Client: A tryptophan sits amid the strands at this site on the JmjC domain of Drosophila melanogaster Jumonji C domain-containing protein 5. What does an 84-residue minibinder need there?

The target sequence is: EYLAQHELFAQIPALKEDISIPDYCTISNEDTPGAVDIKAWLGPAGTVSPMHYDPKHNLLCQVFGSKRIILAAPADTDNLYPHDSEFLANTARIDAAQLDPETYPLVAKVKFYQLLLQPGDCLYMPPKWWHYVRSEAPSFSVSFWWE

The starting binder is: RTVRLRPVVEDRGGFRIVYYLEIDGRRFAFANELDDEGEPLQPGIVLYKVNPSGDPEEMSAAVFFDAVEAFAEQLRRDRDLRDR

Computed backbone of the complex, before any changes:
Amino acid sequence: EYLAQHELFAQIPALKEDISIPDYCTISNEDTPGAVDIKAWLGPAGTVSPMHYDPKHNLLCQVFGSKRIILAAPADTDNLYPHDSEFLANTARIDAAQLDPETYPLVAKVKFYQLLLQPGDCLYMPPKWWHYVRSEAPSFSVSFWWE
Amino acid sequence: RTVRLRPVVEDRGGFRIVYYLEIDGRRFAFANELDDEGEPLQPGIVLYKVNPSGDPEEMSAAVFFDAVEAFAEQLRRDRDLRDR
Repeated sequence: EYLAQHELFAQIPALKEDISIPDYCTISNEDTPGAVDIKAWLGPAGTVSPMHYDPKHNLLCQVFGSKRIILAAPADTDNLYPHDSEFLANTARIDAAQLDPETYPLVAKVKFYQLLLQPGDCLYMPPKWWHYVRSEAPSFSVSFWWE
Repeated sequence: RTVRLRPVVEDRGGFRIVYYLEIDGRRFAFANELDDEGEPLQPGIVLYKVNPSGDPEEMSAAVFFDAVEAFAEQLRRDRDLRDR
């Protein structure tokens, strides 16, 4: 009943301060207190969120396990080949983990940033920044989105 | 606090529940939201509260942080016992 959970538990450091609401989530306008969307994510190693952007501020706080994150600035949007549909324009057609400049030549112009988000880390991603996220181990994270 | 995480395989209310999480008798779930064809909308499983009808639903920030803190404290406690 607890086998997978037990392995997750074995990897979690003392993260109470990382789960406590970071004061940074209150940076939004106090007169329109947010609509802070808050989600906790649990997933096995190899879980991938393909490269996309959100229109909101995004704070990603890692609680357990690690995530590899690849970022690109909004200035590179046209070089990431967003889908043609306006409904999918926030998602890149390229695979940020396996670049294919033969198919997507403009991808060679993109400045990519890569980091490993470990327990206790919080990453702030401003609106419209592109991000690709891959769990490198079983992972528990909390994300915050706000206007 | 009493915290229990129980793996399941159950589709309910447009969700695929992967774990039930119980904190002091209150029920939560880690689940995938499903599309019209029964496939997960996104790759990770997300924490929801479970309403009296048994369906996952969104929760207030206060309920959310209490649940996350209790779960994280239990995980840390279990690690400490293992390291003894």

Consultant: All structures and binding effects here are inferred by computation, not observed. The starting binder has no reliable placement on the target. It is our first working design, meaning the best so far, against which each step is judged.

Client: Can you tell me whether F71W improves affinity?

Consultant: No, predicted affinity stays equally poor. With either phenylalanine or the larger tryptophan at this position in its helix, the binder finds no definite place to sit. The starting sequence stays.

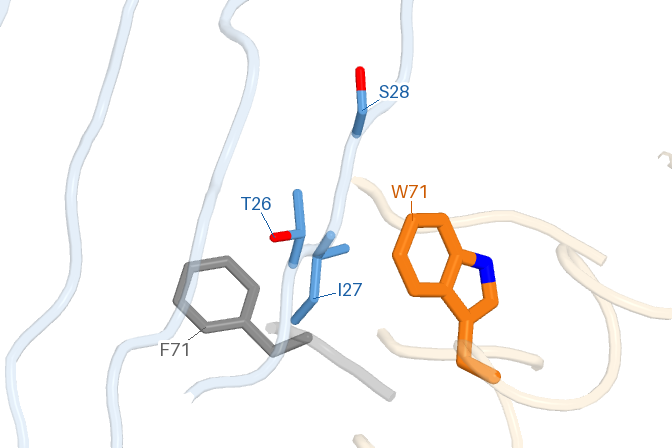
F71W near target Thr26, Ile27 and Ser28, with the old binder laid onto the new pose, the old side chain gray, the new one orange and target residues blue. Each close-up shows one of several predicted models, with close polar atoms joined by dashes; the text goes by what most predictions agree on, which may be fewer bonds.

Client: If I introduce G44D/E69D/R82L, what happens to binding?

Consultant: Predicted binding increases greatly, and this becomes the working design. The binder now has a defined position. In its loops, Asp44 rests against target Trp41, and Leu82 meets target Leu42, Phe64 and Pro138, a nonpolar patch that plausibly suits leucine better than charged arginine. Asp69, in the binder's helix, makes no lasting contact. The replacements arrive together, so none takes the credit alone.

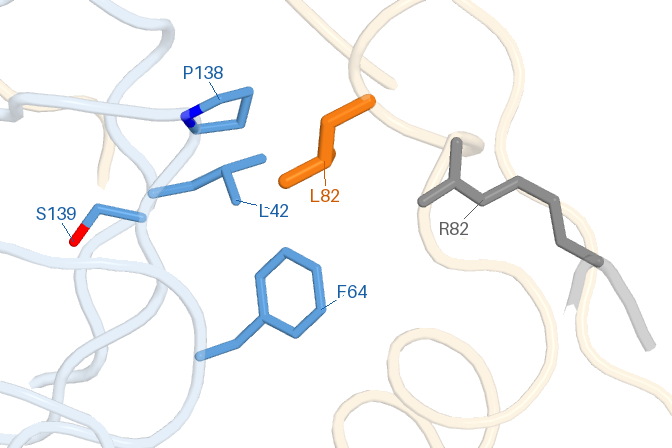
R82L beside target Leu42, Phe64, Pro138 and Ser139, with the old binder overlaid on the new pose.

Client: Say we engineer in A61L. Gain, loss, or no real change?

Consultant: A predicted loss. Ala61 in the binder's helix only grazes target Cys25 and Ile27, whereas leucine lies against target Ile38. The branched side chain may be awkward to accommodate despite that new contact.

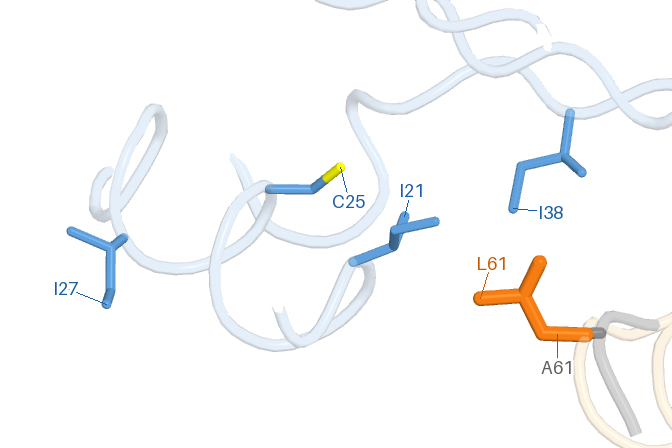
A61L with target Ile21, Cys25, Ile27 and Ile38.

Client: Does L47I leave binding intact?

Consultant: No, it severely impairs modelled binding. Leu47, on a binder strand, nestles against target Ala40, and their backbones share a hydrogen bond. Isoleucine loses that bond and scarcely reaches the alanine. The binder shifts, bringing its Phe65 to target Ile12 and Lys16, and its Ala72 to target Phe9. Branching next to the backbone may disturb the strand pairing.

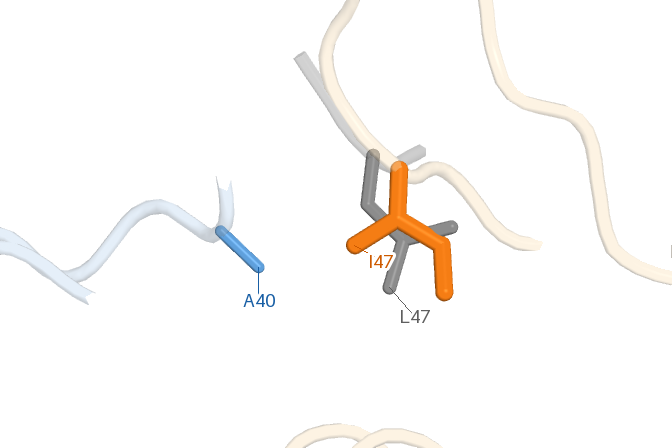
L47I beside target Ala40.

Client: Would A62E improve affinity?

Consultant: No, computed affinity drops. Neither side chain at this helix position touches the target consistently. Yet the binder moves: its Ile45 leaves target Leu42, and its Phe65 picks up target Leu3, Leu8 and Gln11. The local contacts don't explain why.

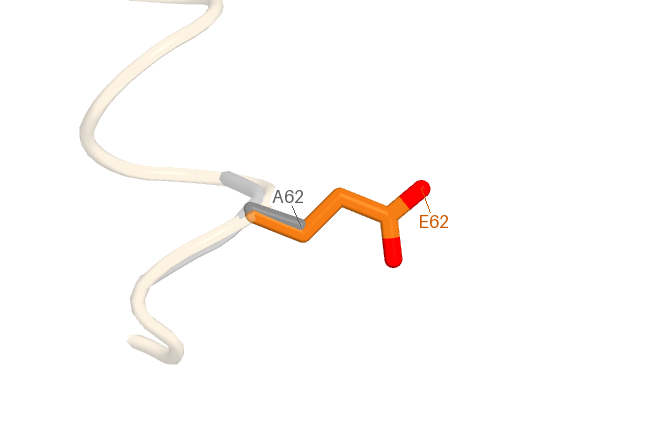
A62E with the old binder overlaid on the new pose and no target residue near enough to draw.

Client: Suppose I introduce F64S. How does binding respond?

Consultant: It is predicted to decrease sharply. The binder's own Phe64 reaches from the helix to target Ile38, Lys39, Ala40 and Val142. With serine, no convincing complex forms, probably because a small polar group cannot cover the surface the ring does.

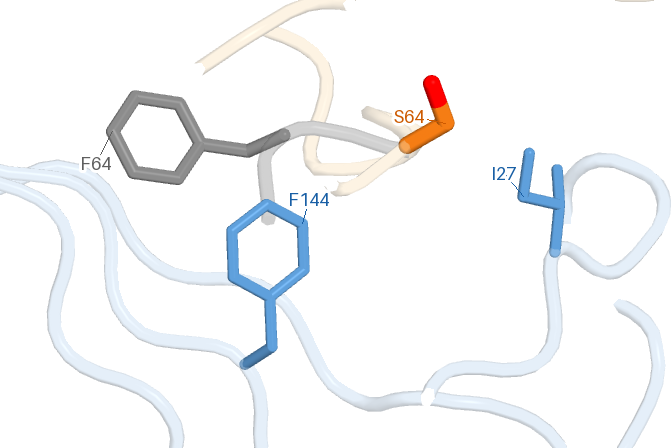
F64S near target Ile27 and Phe144, with the old binder superimposed on the new pose.

Client: Is F30L/V63E/L75M a gain, a loss, or no real change?

Consultant: A large predicted loss. Binder Phe30, on a strand, lies against target Leu42 and Phe140. In the binder's helix, Leu75 meets target Phe64 and Phe140, while Val63 has no regular partner. The variant cannot be placed reliably, and this step alone can't assign the blame.

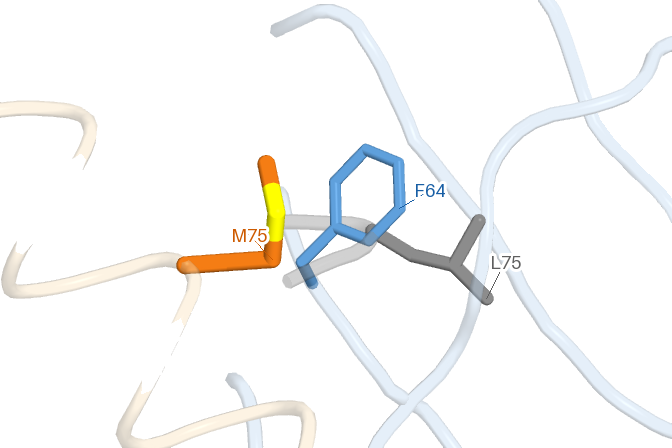
L75M beside target Phe64, with the old binder laid onto the new pose.

Client: Does F30L alone leave binding intact?

Consultant: No, it badly impairs predicted binding. Without the ring against target Leu42 and Phe140, the binder has no settled position. Leucine is still hydrophobic, but presumably lacks the reach and flat face. This replacement could account for the previous result, leaving its two companions unjudged.

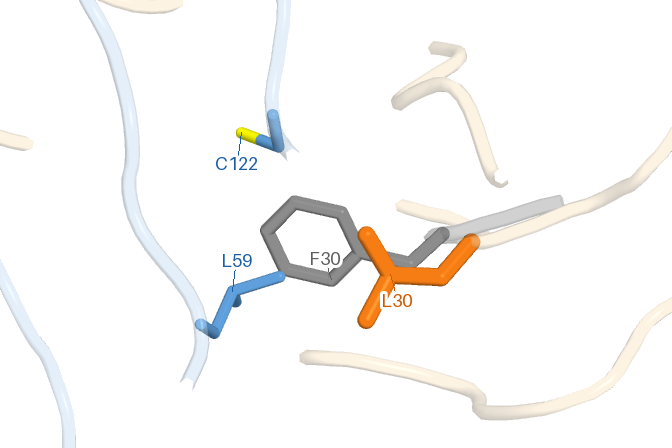
F30L near target Leu59 and Cys122, with the old binder overlaid on the new pose.

Client: Can you say whether F64W improves affinity?

Consultant: No, expected affinity drops steeply. The binder phenylalanine's fit against target Ile38, Lys39, Ala40 and Val142 gives way to an uncertain placement. Since serine also fares badly, size and shape seem to matter, and merely being aromatic isn't enough.

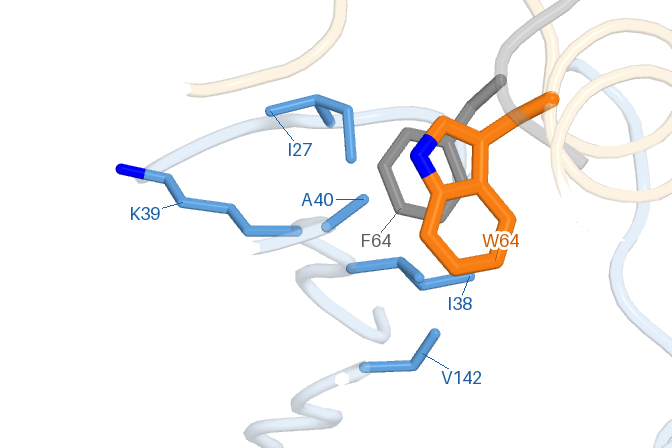
F64W with target Ile27, Ile38, Lys39, Ala40 and Val142.

Client: What happens to binding if I introduce L75F?

Consultant: Modelled binding decreases greatly. Binder Leu75 fits against two target rings, Phe64 and Phe140, but with phenylalanine there is no dependable arrangement. A third rigid ring may crowd that space.

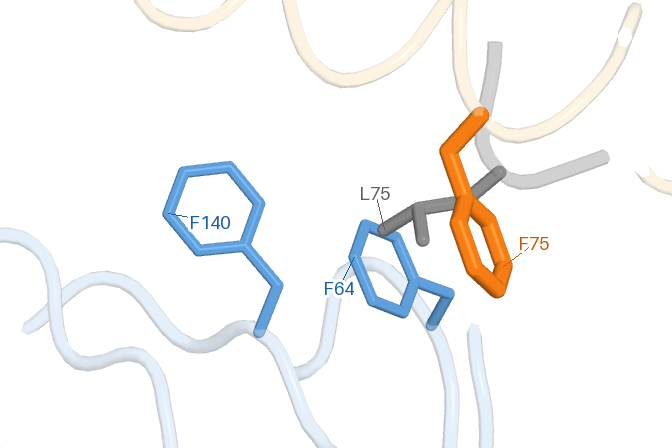
L75F with target Phe64 and Phe140.

Client: Say we put in A61V. Gain, loss, or neither?

Consultant: A heavy loss is predicted. Alanine only brushes target Cys25 and Ile27, yet valine leaves the binder without a clear position. Those light contacts explain little, though valine's branching near the backbone generally suits helices poorly.

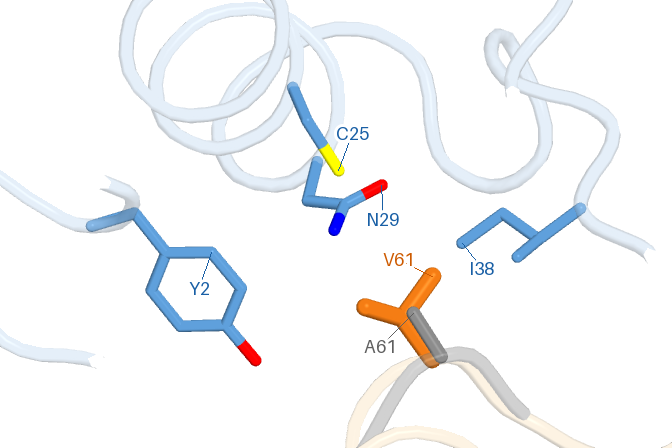
A61V near target Tyr2, Cys25, Asn29 and Ile38, with the old binder superimposed on the new pose.

Client: Does binding survive F30W/D44V/E58W?

Consultant: No, computed binding is severely impaired. Beforehand, binder Phe30 contacts target Leu42 and Phe140, binder Asp44 contacts target Trp41, and Glu58, in a binder loop, skims target Lys39. Afterwards, no trustworthy complex emerges. Added bulk or lost negative charge could be responsible, but the effects can't be separated.

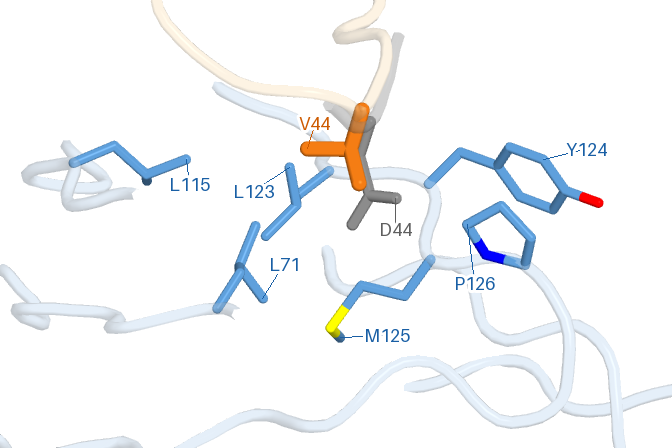
D44V near target Leu71, Leu115, Leu123 and Tyr124, with the old binder overlaid on the new pose.

Client: Does R79P improve affinity?

Consultant: Yes, predicted affinity improves, and Pro79 joins the working design. Arginine in this binder loop hardly reaches target Phe64, whereas proline sits against it. Proline's compact nonpolar ring suits an aromatic face, and may also steady the loop.

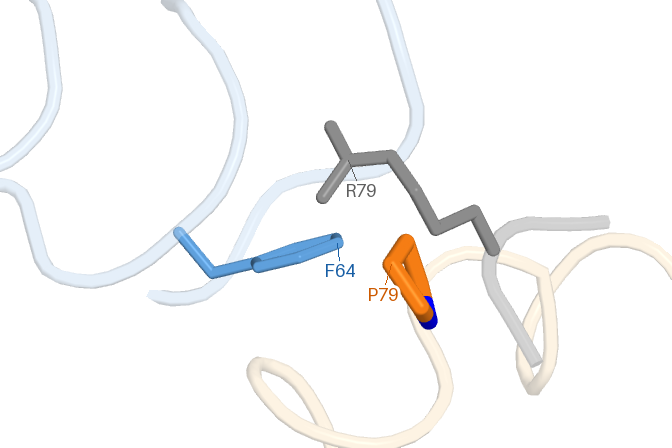
R79P beside target Phe64.

Client: If I now introduce A61M, what happens to binding?

Consultant: Predicted binding stays about the same, so the binder keeps Ala61, which now has no persistent contact. Methionine reaches target Cys25 and Ile38, and binder Phe65 gains target Ile21, without evident benefit. A flexible, unbranched chain may fit more easily than leucine or valine, although those variants lack the proline.

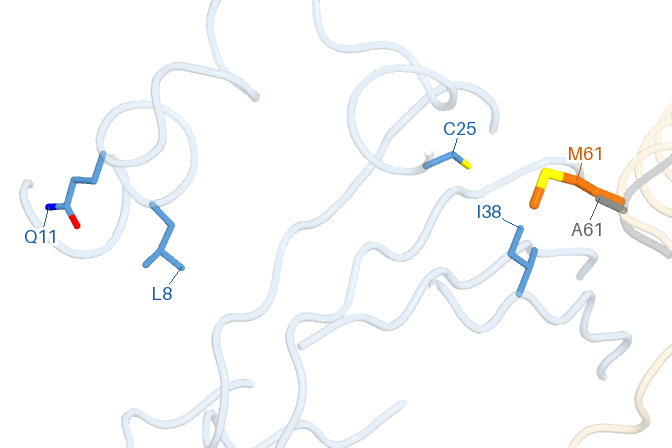
A61M with target Leu8, Gln11, Cys25 and Ile38.

Client: And L82W: gain, loss, or no real change?

Consultant: A large computed loss. Tryptophan keeps leucine's contacts with target Leu42 and Pro138, but trades target Phe64 for Ser139. The binder shifts: its Gln42 leaves target Trp41, its Tyr48 meets target Ile27, and its Glu58 hydrogen-bonds to target Tyr24 and Thr26. The ring is probably too bulky for this patch, and the new contacts don't compensate.

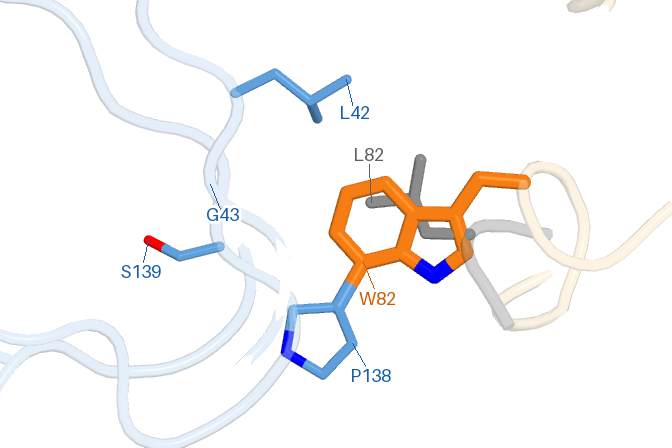
L82W with target Leu42, Gly43, Pro138 and Ser139, the old binder laid onto the new pose.

Client: Does F71M leave binding intact?

Consultant: No, it impairs predicted binding. Binder Phe71 spans target Leu42 and Phe140, while methionine holds only the latter, suggesting that the ring's breadth matters. Elsewhere, binder Val46 loses target Lys39, although binder Glu58 gains target Ser28, and binder Ala61 and Phe65 gain target Ile21.

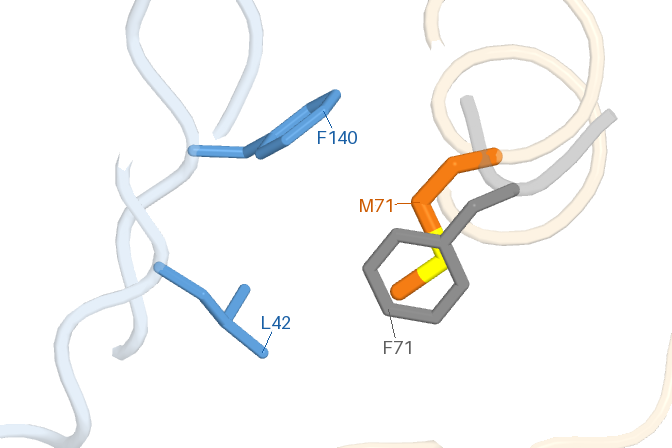
F71M with target Leu42 and Phe140.

Client: Would P43S/V46I/L75I improve affinity?

Consultant: No, modelled affinity drops a long way. In a binder loop, Pro43 touches target Thr47 and Val48, and serine keeps only the threonine. The isoleucines retain their predecessors' partners: target Lys39 and Trp41 for strand position 46, and target Phe64 and Phe140 for position 75. But binder Pro79 loses target Phe64, binder Leu82 loses target Pro138, and binder Glu58 nears the like-charged target Asp37. Small shape changes may spread across the interface, outweighing new contacts with target Gly43 and Lys16. No single replacement can be blamed.

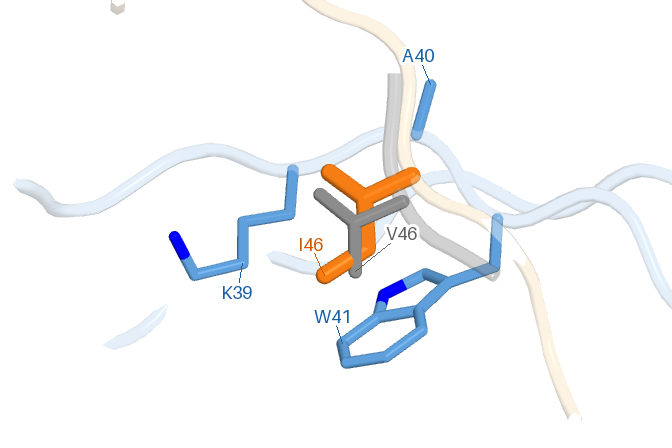
V46I with target Lys39, Ala40 and Trp41.

Client: Suppose I introduce D44E. What does binding do?

Consultant: It is predicted to increase, and Glu44 enters the working design. By this stage, binder Asp44 both leans on target Trp41 and forms a salt bridge with target Lys67. Glutamate keeps both interactions and adds target Leu42. Its extra methylene probably supplies reach and packing while preserving the charge pair.

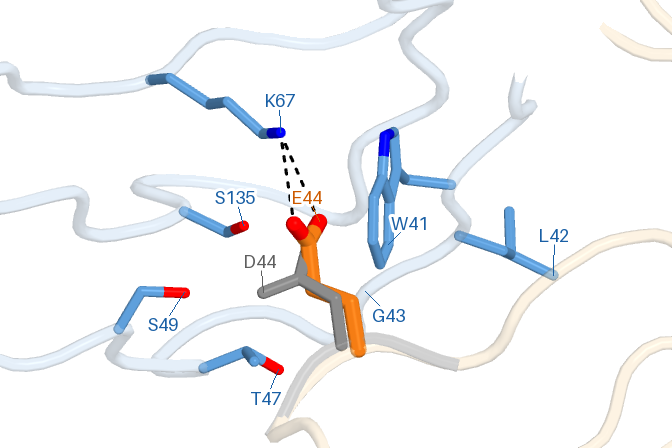
D44E among target residues including Trp41, Leu42 and Lys67.

Client: Which design is best overall?

Consultant: The one carrying G44E/E69D/R79P/R82L, which is predicted to bind far better than the start, with a confidently modelled interface.

Its sequence is: RTVRLRPVVEDRGGFRIVYYLEIDGRRFAFANELDDEGEPLQPEIVLYKVNPSGDPEEMSAAVFFDAVDAFAEQLRRDPDLLDR

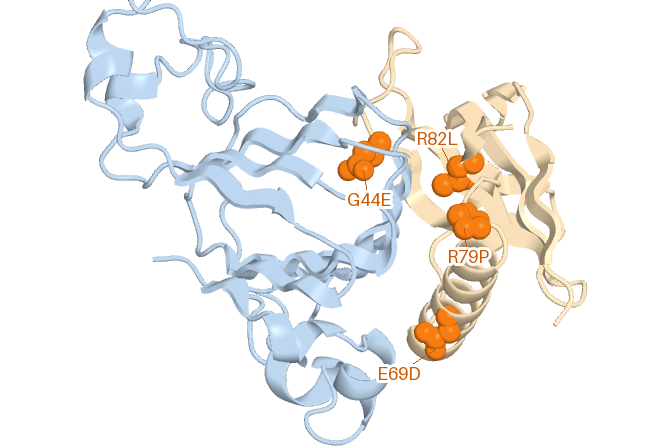
The whole final complex, with the target pale blue, the binder pale orange and side chains that differ from the start as orange spheres.

Client: So what does this target want from a binder?

Consultant: The predictions favor strand pairing surrounded by closely fitted hydrophobic side chains. Binder Ile45 and Leu47 make backbone hydrogen bonds to target Leu42 and Ala40, respectively. Binder Gln42, Glu44 and Val46 gather around target Trp41, with the longer acidic side chain preferred at 44, beside target Lys67.

They favor phenylalanine at binder positions 30 and 71, against target Phe140, and at binder position 64, over target Ile38 to Ala40 and Val142. Binder Phe65 and Val68 extend that nonpolar face. Around target Phe64 and Pro138, moderately sized nonpolar residues fare best: binder Leu75, Pro79 and Leu82.

In the binder, the predictions advise against shrinking the rings at 30, 64 and 71, enlarging 64, 75 or 82, putting isoleucine at 47 or glutamate at 62, and using branched side chains at 61. They favor a matching shape over extra bulk, even when the bulk brings new contacts.